# Supplementary Note: Stepwise sequence changes in a minibinder against a TerB family tellurite resistance protein

The target was a TerB family tellurite resistance protein from Bradymonadaceae, possibly one domain of it: MSIITALSNLFSGRSFSKISAEQEKAMIDALTYAMAVDREIAGDEQKELTSSLRHVKWEEEIPLESYVSESVARAKRISAQPGDAPDYLHQISERLGEDWLREETYYLAARIAASDRDIVSAEQLLLSNMVQAFELDNDTQARIADQLMRETDF

The starting binder, a 75-residue helical minibinder and the first reference, was: KKKKKLKIFSIIYNIASNMVQNSSGEVKKKAQKLMKKIDKIAKKLEDDDDDEVFEKYEELIKELMDELMADVKKQ

The predicted pose of the binder on its target:
């Protein structure tokens, strides 16, 4: 499965109509970082993420495409200096604010990581850093792992 | 499809390794066992791309995941 295909279906069957603009920005920042880890983000991948996010309400004055572009730039900088990743993800976690959204954001990031042909050590470190920053306990991680396995059966 | 499932197993491997680092007793033991099973299926598919072998190991991983989830809830 290509990353474009994964991005096209990323929000299928999900509703985020009740999250704040700041929570949506934090989710975007986590997803762009998952896309940027140890790889270039292609222009069509950025456009596909933006298109998929139109299933999520956007009520800001700046265009969604502009926020995504700025988010990608931040993600690329953090990816180049991975020692900064824990603090970056911690700030994202605080802006997400709610445990259910942290869980969902990690799940979406994991689906992006699974779209690559090979999972490299940088993606493993991303997922471990995200678990720690989002304070996901063992029960939550186990439920997400089970959900990822069921998803691939179809 | 096998390659996507191997990527999912790599994520499960990551999760199990977190549990090995932060747990003791049965949770740690089963997380270690899960990691070993994932390593075995990855190596088997490198040598033998057989759909029946893959499905057999996938079921074993699902069963071990169920056992691990039950033990995590007991904590």
């Amino acid at each position: 499965m290509s990353i474009i295909t994964a991005l096209s279906n990323l929000f299928s069957g999900r509703s985020f109509s009740k999250i704040s603009a700041e929570q949506e920005k934090a989710m975007i920042d986590a997803l762009t970082y998952a896309m940027a880890v140890d790889r270039e983000i292609a222009g069509d991948e950025q456009k596909e993420l933006t298109s998929s996010l139109r299933h999520v309400k956007w009520e800001e004055e700046i265009p969604l495409e502009s926020y995504v572009s700025e988010s990608v730039a931040r993600a690329k900088r953090i990816s180049a200096q991975p020692g900064d990743a824990p603090d970056y993800l911690h700030q994202i976690s605080e802006r997400l604010g709610e445990d259910w959204l942290r869980e969902e954001t990690y799940y979406l990031a994991a689906r992006i990581a699974a779209s690559d042909r090979d999972i490299v050590s940088a993606e493993q470190l991303l997922l471990s850093n995200m678990v720690q920053a989002f304070e996901l306990d063992n029960d939550t991680q186990a439920r997400i792992a089970d959900q990822l396995m069921r998803e691939t059966d179809f | 499809k096998k390659k996507k499932k191997l990527k999912i197993f790599s994520i499960i491997y990551n999760i199990a390794s977190n549990m090995v680092q932060n747990s003791s007793g049965e949770v740690k033991k089963k997380a270690q066992k899960l990691m070993k099973k994932i390593d075995k299926i990855a190596k088997k598919l490198e040598d033998d791309d057989d759909d029946e072998v893959f499905e057999k190991y996938e079921e074993l991983i699902k069963e071990l995941m169920d056992e691990l989830m039950a033990d995590v809830k007991k904590q």

The modelled site lay mainly on target helices. Ala110, Ala114, Leu127, Ala142, Ala145, Leu148 and Met149 offered a nonpolar surface, while Gln124, Ser128, Asn138 and Gln141 offered hydrogen-bonding groups. A loop from Asp116 to Ile119 bordered one end, and acidic Asp139 and Asp146 lay near the other. The binder covered this surface mostly with its first helix, with its third helix alongside.

No binding was measured: structures and outcomes alike are computed, each outcome being inferred from how a structure prediction model rated the interface. Each step changed two binder residues in the reference, the best design so far.

Step 1. The changes were Lys7Arg/Asn14Leu, both in helix 1. Lys7 lay against Ala114, Asp116, Arg117 and Ile119 and hydrogen-bonded to the backbone of Asp116 and Arg117. Asn14 hydrogen-bonded to Gln124, including its backbone, and to Ser128. With Lys7Arg/Asn14Leu, binding was predicted to come out weaker than for the reference, which was kept. Arg7 held only the Arg117 backbone bond, and Leu14 rested on Gln124 and Leu127. A likely reason is that leucine cannot replace the hydrogen bonds of asparagine, though the pair was not separated.

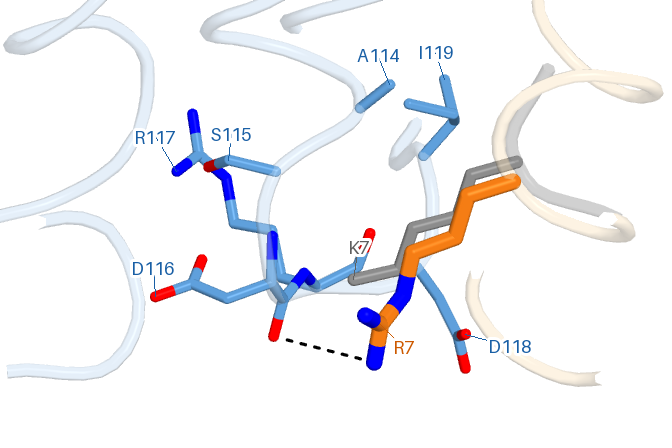
Close-up of Lys7Arg near target residues Ala114, Asp116, Arg117 and Ile119, with the old side chain gray, the new one orange and the target's residues blue. These views use one predicted model apiece and draw its polar contacts as dashes; some don't hold up in repeat predictions, and the text doesn't count them.

Step 2. The changes were Ile12Val/Ser23Met. Ile12, in helix 1, sat against Ala145 and Met149; Ser23, in the loop after it, hydrogen-bonded to Asn138. Ile12Val/Ser23Met was computed to render the binder less potent at binding the target, and the reference stayed. Val12 kept both neighbors, but Met23 hardly met Asn138, and the binder shifted in its pose. The lost polar contact at position 23 may have contributed, as may the smaller valine.

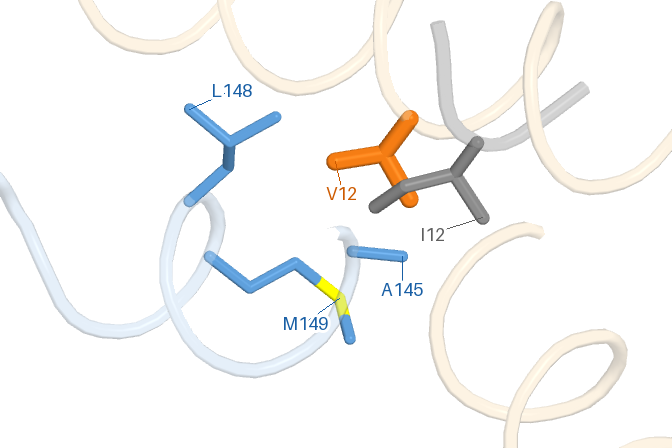
Close-up of Ile12Val with target residues Ala145, Leu148 and Met149.

Step 3. The changes were Ile15Met/Met19Ser, one helical turn apart in helix 1. Ile15 touched Gln141 and Ala145, and Met19 touched Asn138 and Ala142. For the Ile15Met/Met19Ser variant, the interface with the target was predicted to bind far worse, so the reference was retained. The model no longer placed the binder reliably, leaving no new contacts to read. Swapping methionine for small, polar serine probably removed nonpolar cover, but the share of each change is unknown.

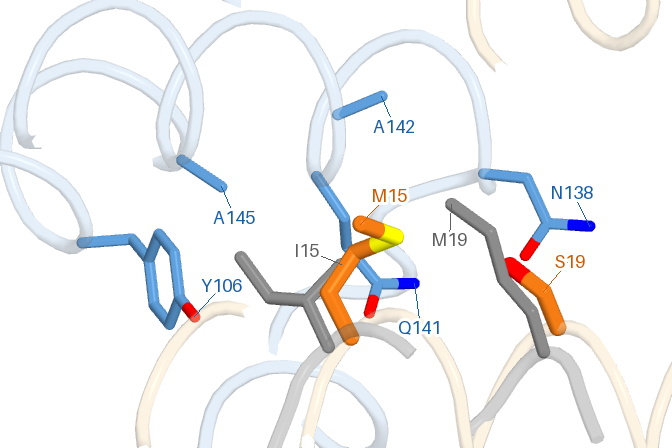
Close-up of Ile15Met and Met19Ser with target residues Tyr106, Asn138, Gln141, Ala142 and Ala145.

Step 4. The changes were Ile8Met/Val72Tyr. Ile8, in helix 1, lay on Leu148, Met149 and Thr152; Val72, in helix 3, lay on Asn138 and Asp139. With Ile8Met/Val72Tyr, binding was expected to come out much weaker than for the reference, which did not change. Again no dependable pose emerged. Tyrosine is far bulkier than valine and may not have fitted, but nothing in the contacts tests this.

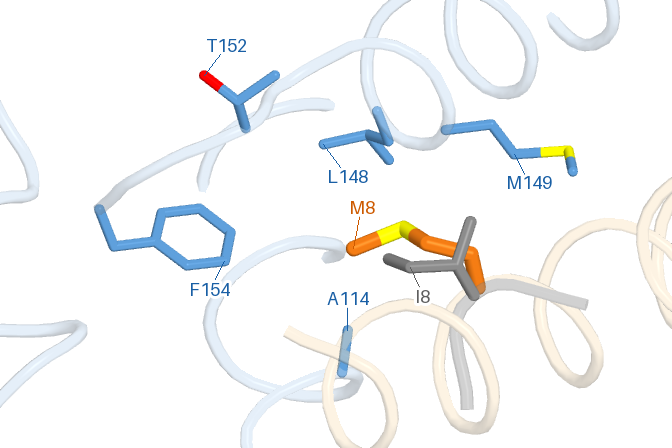
Close-up of Ile8Met with target residues Ala114, Leu148, Met149, Thr152 and Phe154.

Step 5. The changes were Ile12Leu/Asn22Gly, both in helix 1. Ile12 rested on Ala145 and Met149, and Asn22 hydrogen-bonded to Asn138. Ile12Leu/Asn22Gly was modelled to render the binder much less potent at binding the target, and the reference stood. Leu12 met the same two residues, whereas Gly22 almost lost touch with Asn138, and Lys62 in helix 3 left Met149. Glycine has no side chain to hydrogen-bond and tends to loosen helices, which could account for part of the drop.

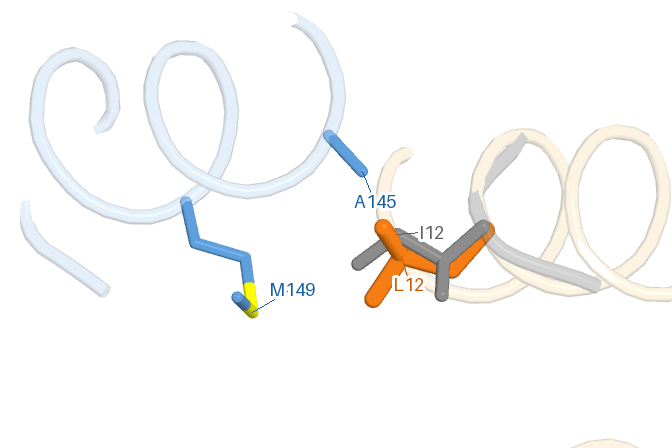
Close-up of Ile12Leu with target residues Ala145 and Met149.

Step 6. The changes were Ser10Asp/Ile11Leu, neighbors in helix 1. Ser10 touched Ile119 and made a hydrogen bond from its backbone to Gln124; Ile11 filled a pocket of Ala110, Ala114, Ile119 and Leu127. For the Ser10Asp/Ile11Leu variant, the interface with the target was computed to bind far worse, and the reference was kept. Asp10 had little contact with Gln124, Leu11 kept only Ile119 and Leu127, and the hydrogen bonds of Asn14 to Gln124 were gone. Placing a charge beside nonpolar Ile119 was probably unfavorable.

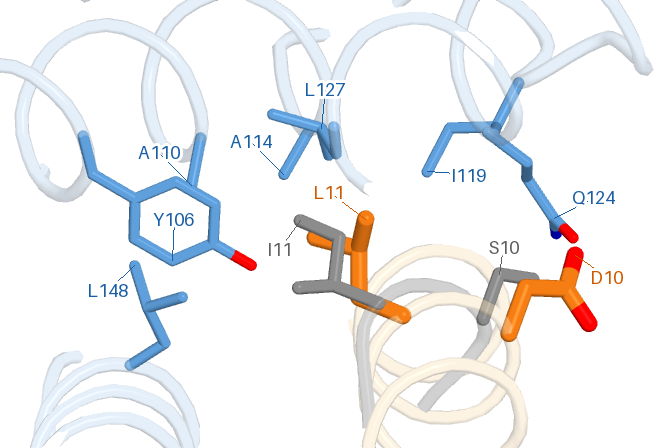
Close-up of Ser10Asp and Ile11Leu with target residues including Ala110, Ala114, Ile119, Gln124 and Leu127.

Step 7. The changes were Lys3Pro/Met69Phe. Lys3, near the start of helix 1, lay close to Arg117, a like charge. Met69, in helix 3, touched Ala142, Arg143 and Asp146. With Lys3Pro/Met69Phe, binding was predicted to come out stronger than for the reference, and this design became the new reference. Pro3 had no steady target contact; Phe69 covered Ala142, Ala145 and Asp146. Relief of the repulsion near Arg117 and the broader aromatic surface are both plausible reasons, and the step cannot separate them.

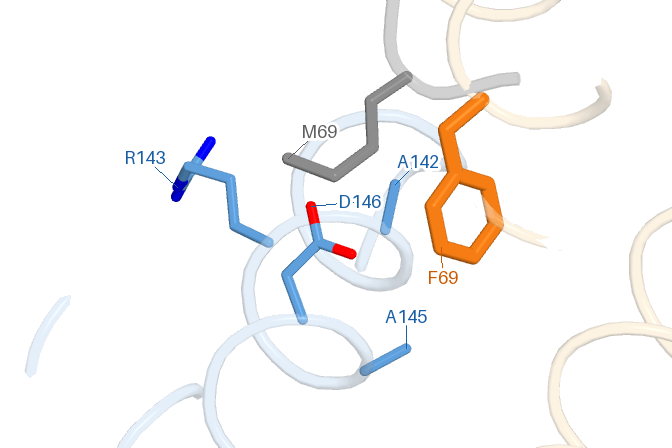
Close-up of Met69Phe with target residues Ala142, Arg143, Ala145 and Asp146.

Step 8. The changes were Lys7Arg/Val53Ile. In the new reference, Lys7 touched Ala114, Ser115, Asp116 and Arg117 and hydrogen-bonded to the backbone of Ser115. Val53, in helix 3, had no steady target contact. Lys7Arg/Val53Ile was predicted to render the binder more potent at binding the target, and it became the reference. Arg7 hydrogen-bonded to the backbone of Ala114, Ser115 and Arg117 and also reached Asp118 and Ile119; Ile53 still met nothing on the target. The larger hydrogen-bonding group of arginine probably helped, although Val53Ile could have acted within the binder.

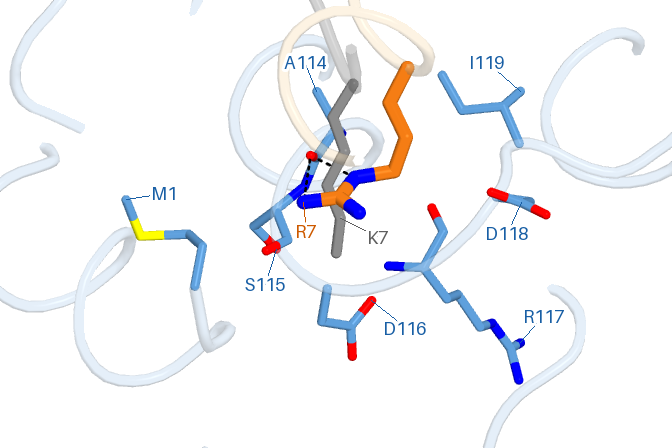
Close-up of Lys7Arg with target residues Met1, Ala114, Ser115, Asp116, Arg117, Asp118 and Ile119.

Step 9. The changes were Asn14Leu/Asn18Ile, both in helix 1. Asn14 hydrogen-bonded to Gln124, including its backbone, and to Ser128; Asn18 hydrogen-bonded to Gln141. For the Asn14Leu/Asn18Ile variant, the interface with the target was expected to bind far worse, and the reference remained that of step 8. No trustworthy pose was obtained. Two nonpolar side chains could not satisfy the polar groups that the asparagines had met, a likely source of the loss.

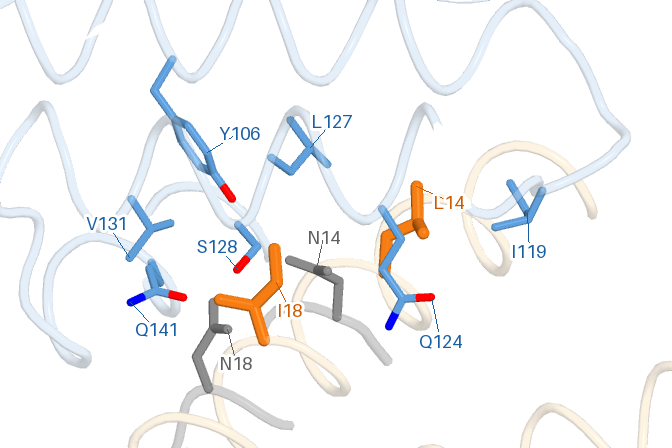
Close-up of Asn14Leu and Asn18Ile with target residues including Gln124, Leu127, Ser128 and Gln141.

Step 10. The changes were Phe9Met/Ile15Met in helix 1. Phe9 touched Met149, and Ile15 touched Gln141 and Ala145. With Phe9Met/Ile15Met, binding was modelled to come out weaker than for the reference, which was unchanged. Met9 moved to Phe154, and Met15 added Ala142 to its neighbors, but Ile11 lost Leu127, Ile12 lost Ala145 and Phe69 lost Ala145. The flexible methionines may have packed less firmly, despite the added contact at position 15.

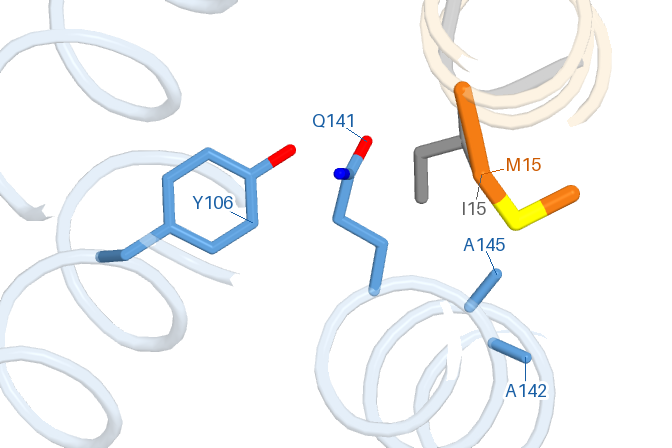
Close-up of Ile15Met with target residues Tyr106, Gln141, Ala142 and Ala145.

Step 11. The changes were Lys4Glu/Met65Phe. Lys4, in helix 1, lay on Met1 and Phe154; Met65, in helix 3, lay on Ala145, Asp146 and Met149. Lys4Glu/Met65Phe was computed to render the binder less potent at binding the target, and the reference held. Glu4 met Met1 and Thr152, and Phe65 gained Ala142, yet Arg7 lost its hydrogen bonds to the backbone of Ala114 and Ser115. That loss may outweigh the extra aromatic contact.

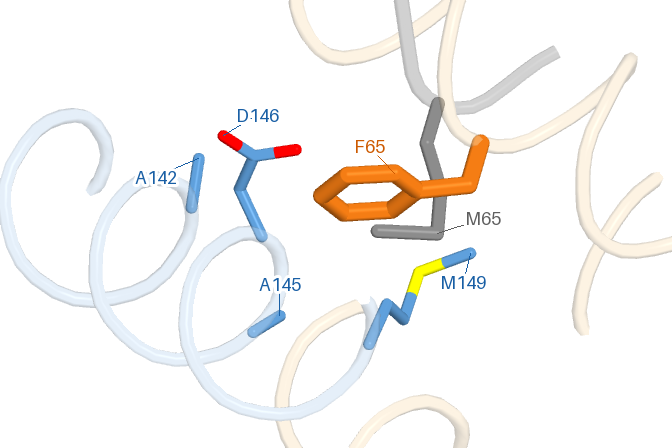
Close-up of Met65Phe with target residues Ala142, Ala145, Asp146 and Met149.

Step 12. The changes were Phe9Val/Phe69Leu. Phe9 touched Met149, and Phe69 touched Ala142, Ala145 and Asp146. For the Phe9Val/Phe69Leu variant, the interface with the target was predicted to bind worse, so the reference was retained. Val9 met Ile119 and Phe154, Leu69 lost Ala145, and the whole pose moved. Both replacements were smaller and not aromatic, which probably reduced nonpolar cover.

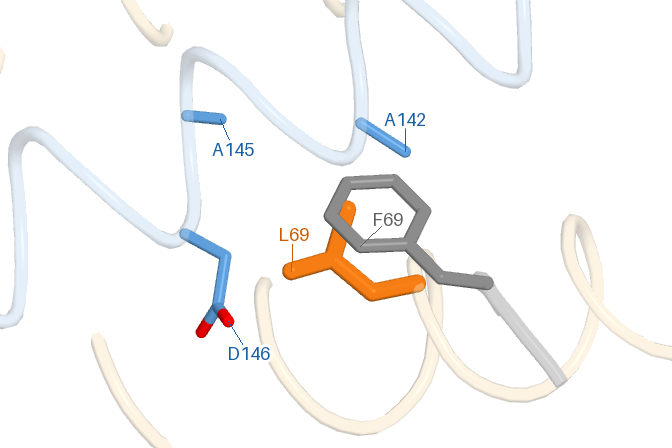
Close-up of Phe69Leu with target residues Ala142, Ala145 and Asp146.

Step 13. The changes were Ile11Val/Met19Ile in helix 1. Ile11 touched Ala110, Ile119, Leu127 and Leu148, and Met19 touched Asn138. With Ile11Val/Met19Ile, binding was expected to come out weaker than for the reference, which stayed in place. Val11 kept only Leu127 and Leu148; Ile19 still met Asn138, but Asn22 lost its hydrogen bond there. The shorter valine probably left part of the pocket unfilled.

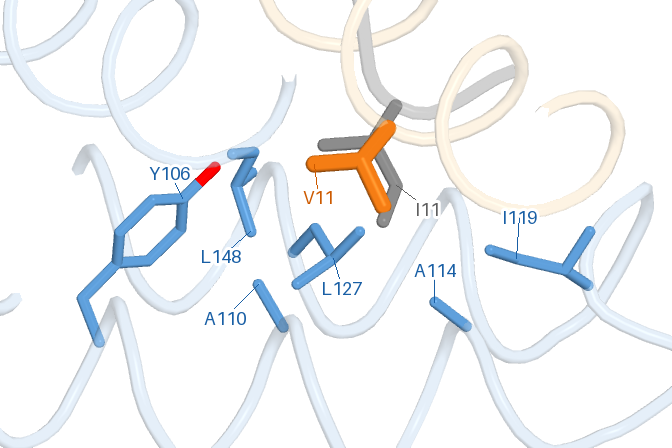
Close-up of Ile11Val with target residues including Ala110, Ile119, Leu127 and Leu148.

Step 14. The changes were Ser23Leu/Asp66Leu. Ser23 hydrogen-bonded to Asn138, and Asp66, in helix 3, lay near the like charge of Asp146. Ser23Leu/Asp66Leu was modelled to render the binder less potent at binding the target, and the reference was kept. Leu23 hardly met Asn138, Leu66 had no steady contact, and the backbone of Ser10 lost its hydrogen bond to Gln124. Removing the like charge did not offset the other losses, of which the polar contact at position 23 may be one.

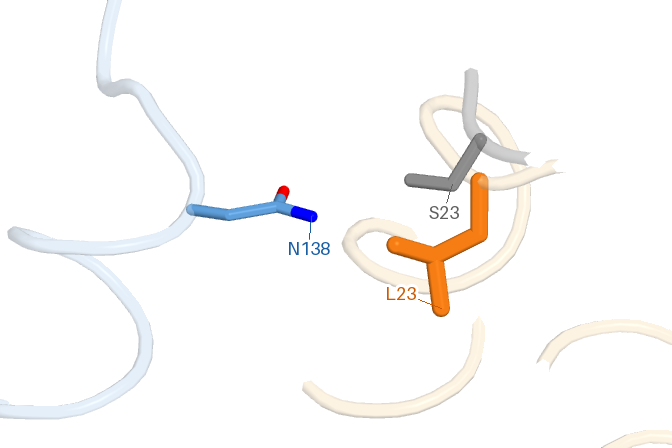
Close-up of Ser23Leu with target residue Asn138.

Step 15. The changes were Arg7Ala/Asn14Met in helix 1. Arg7 hydrogen-bonded to the backbone of Ala114, Ser115 and Arg117 and lay along the loop to Ile119; Asn14 hydrogen-bonded to Gln124 and Ser128. For the Arg7Ala/Asn14Met variant, the interface with the target was computed to bind far worse, and the reference did not change. Ala7 touched only Ala114, and Met14 touched Leu127 and Ser128. Both replacements gave up side-chain hydrogen bonds, the likeliest reason for the drop.

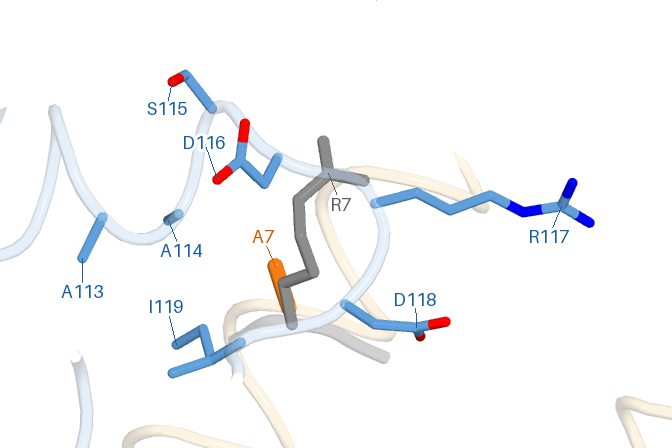
Close-up of Arg7Ala with target residues including Ala114, Ser115, Asp116, Arg117, Asp118 and Ile119.

Step 16. The changes were Lys5Phe/Asn18Leu in helix 1. Lys5 hydrogen-bonded to the backbone of Met149, and Asn18 to Gln141. With Lys5Phe/Asn18Leu, binding was predicted to come out much weaker than for the reference, which was retained. The model gave no reliable placement. Each change removed a hydrogen-bonding side chain, which probably mattered, but their effects cannot be divided.

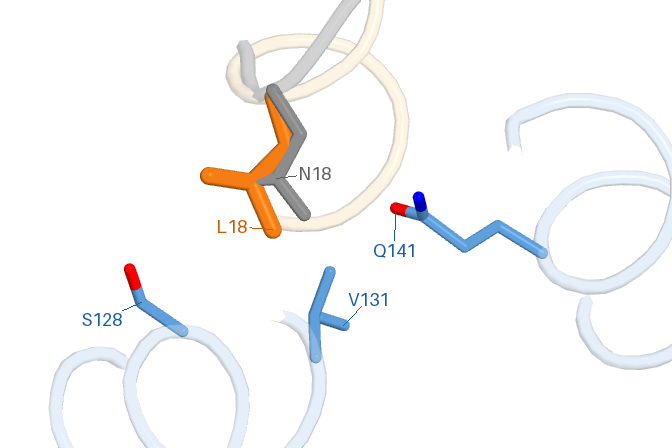
Close-up of Asn18Leu with target residues Ser128, Val131 and Gln141.

Step 17. The changes were Ile61Arg/Lys62Glu in helix 3. Ile61 only grazed Met149, while Lys62 lay against it. Ile61Arg/Lys62Glu was expected to render the binder much less potent at binding the target, and the reference stood. No settled pose remained. Reversing the charge at position 62, on a side of the target that carries acidic Asp146, was probably unfavorable.

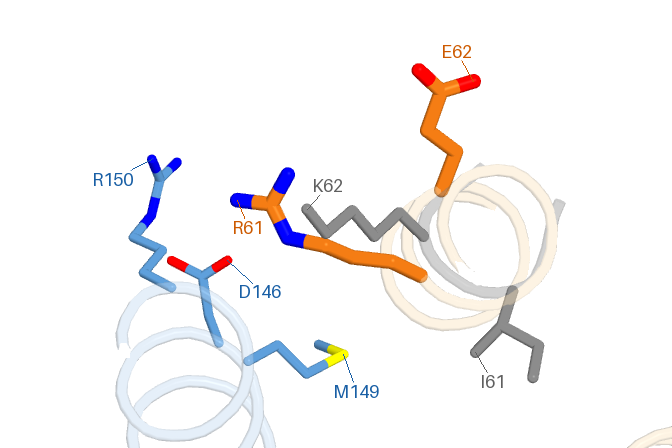
Close-up of Ile61Arg and Lys62Glu with target residues Asp146, Met149 and Arg150.

The overall best design was the one from step 8, carrying Lys3Pro, Lys7Arg, Val53Ile and Met69Phe, and predicted to bind far better than the starting binder: KKPKKLRIFSIIYNIASNMVQNSSGEVKKKAQKLMKKIDKIAKKLEDDDDDEIFEKYEELIKELMDELFADVKKQ

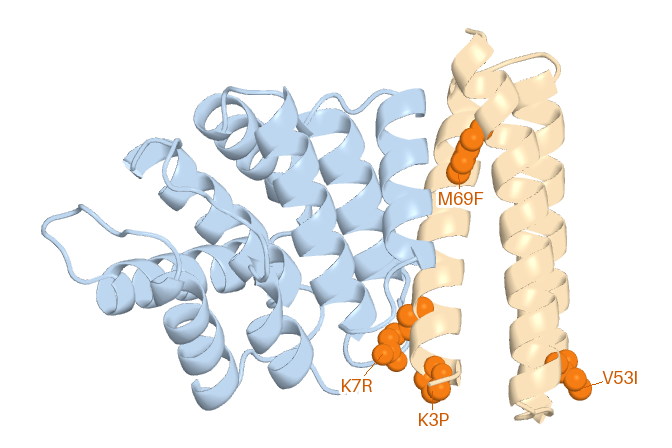
The whole final complex, with the target pale blue, the binder pale orange and the side chains that differ from the start shown as orange spheres.

What this target wants from a binder, as far as the predictions go, is a first helix with a nonpolar stripe flanked by polar contacts. They favor isoleucine at positions 8, 11, 12 and 15, against the nonpolar surface from Ala110 to Met149; every methionine, leucine or valine tried there came with a loss. They favor asparagine at 14 and 18, facing Gln124, Ser128 and Gln141, where nonpolar replacements always accompanied weaker predicted binding. Asn22 and Ser23 appear to serve Asn138 in the same way. Position 7 seems to need a long, hydrogen-bonding side chain for the loop near Arg117. Arginine was carried forward there with Val53Ile, but had fared worse beside Asn14Leu. In helix 3, phenylalanine at 69 is favored over methionine or leucine, and lysine at 62 over glutamate. The predictions advise against nonpolar residues facing the target's polar groups, acid at position 10, and trimming the nonpolar stripe. Because changes always came in pairs, each of these preferences remains provisional.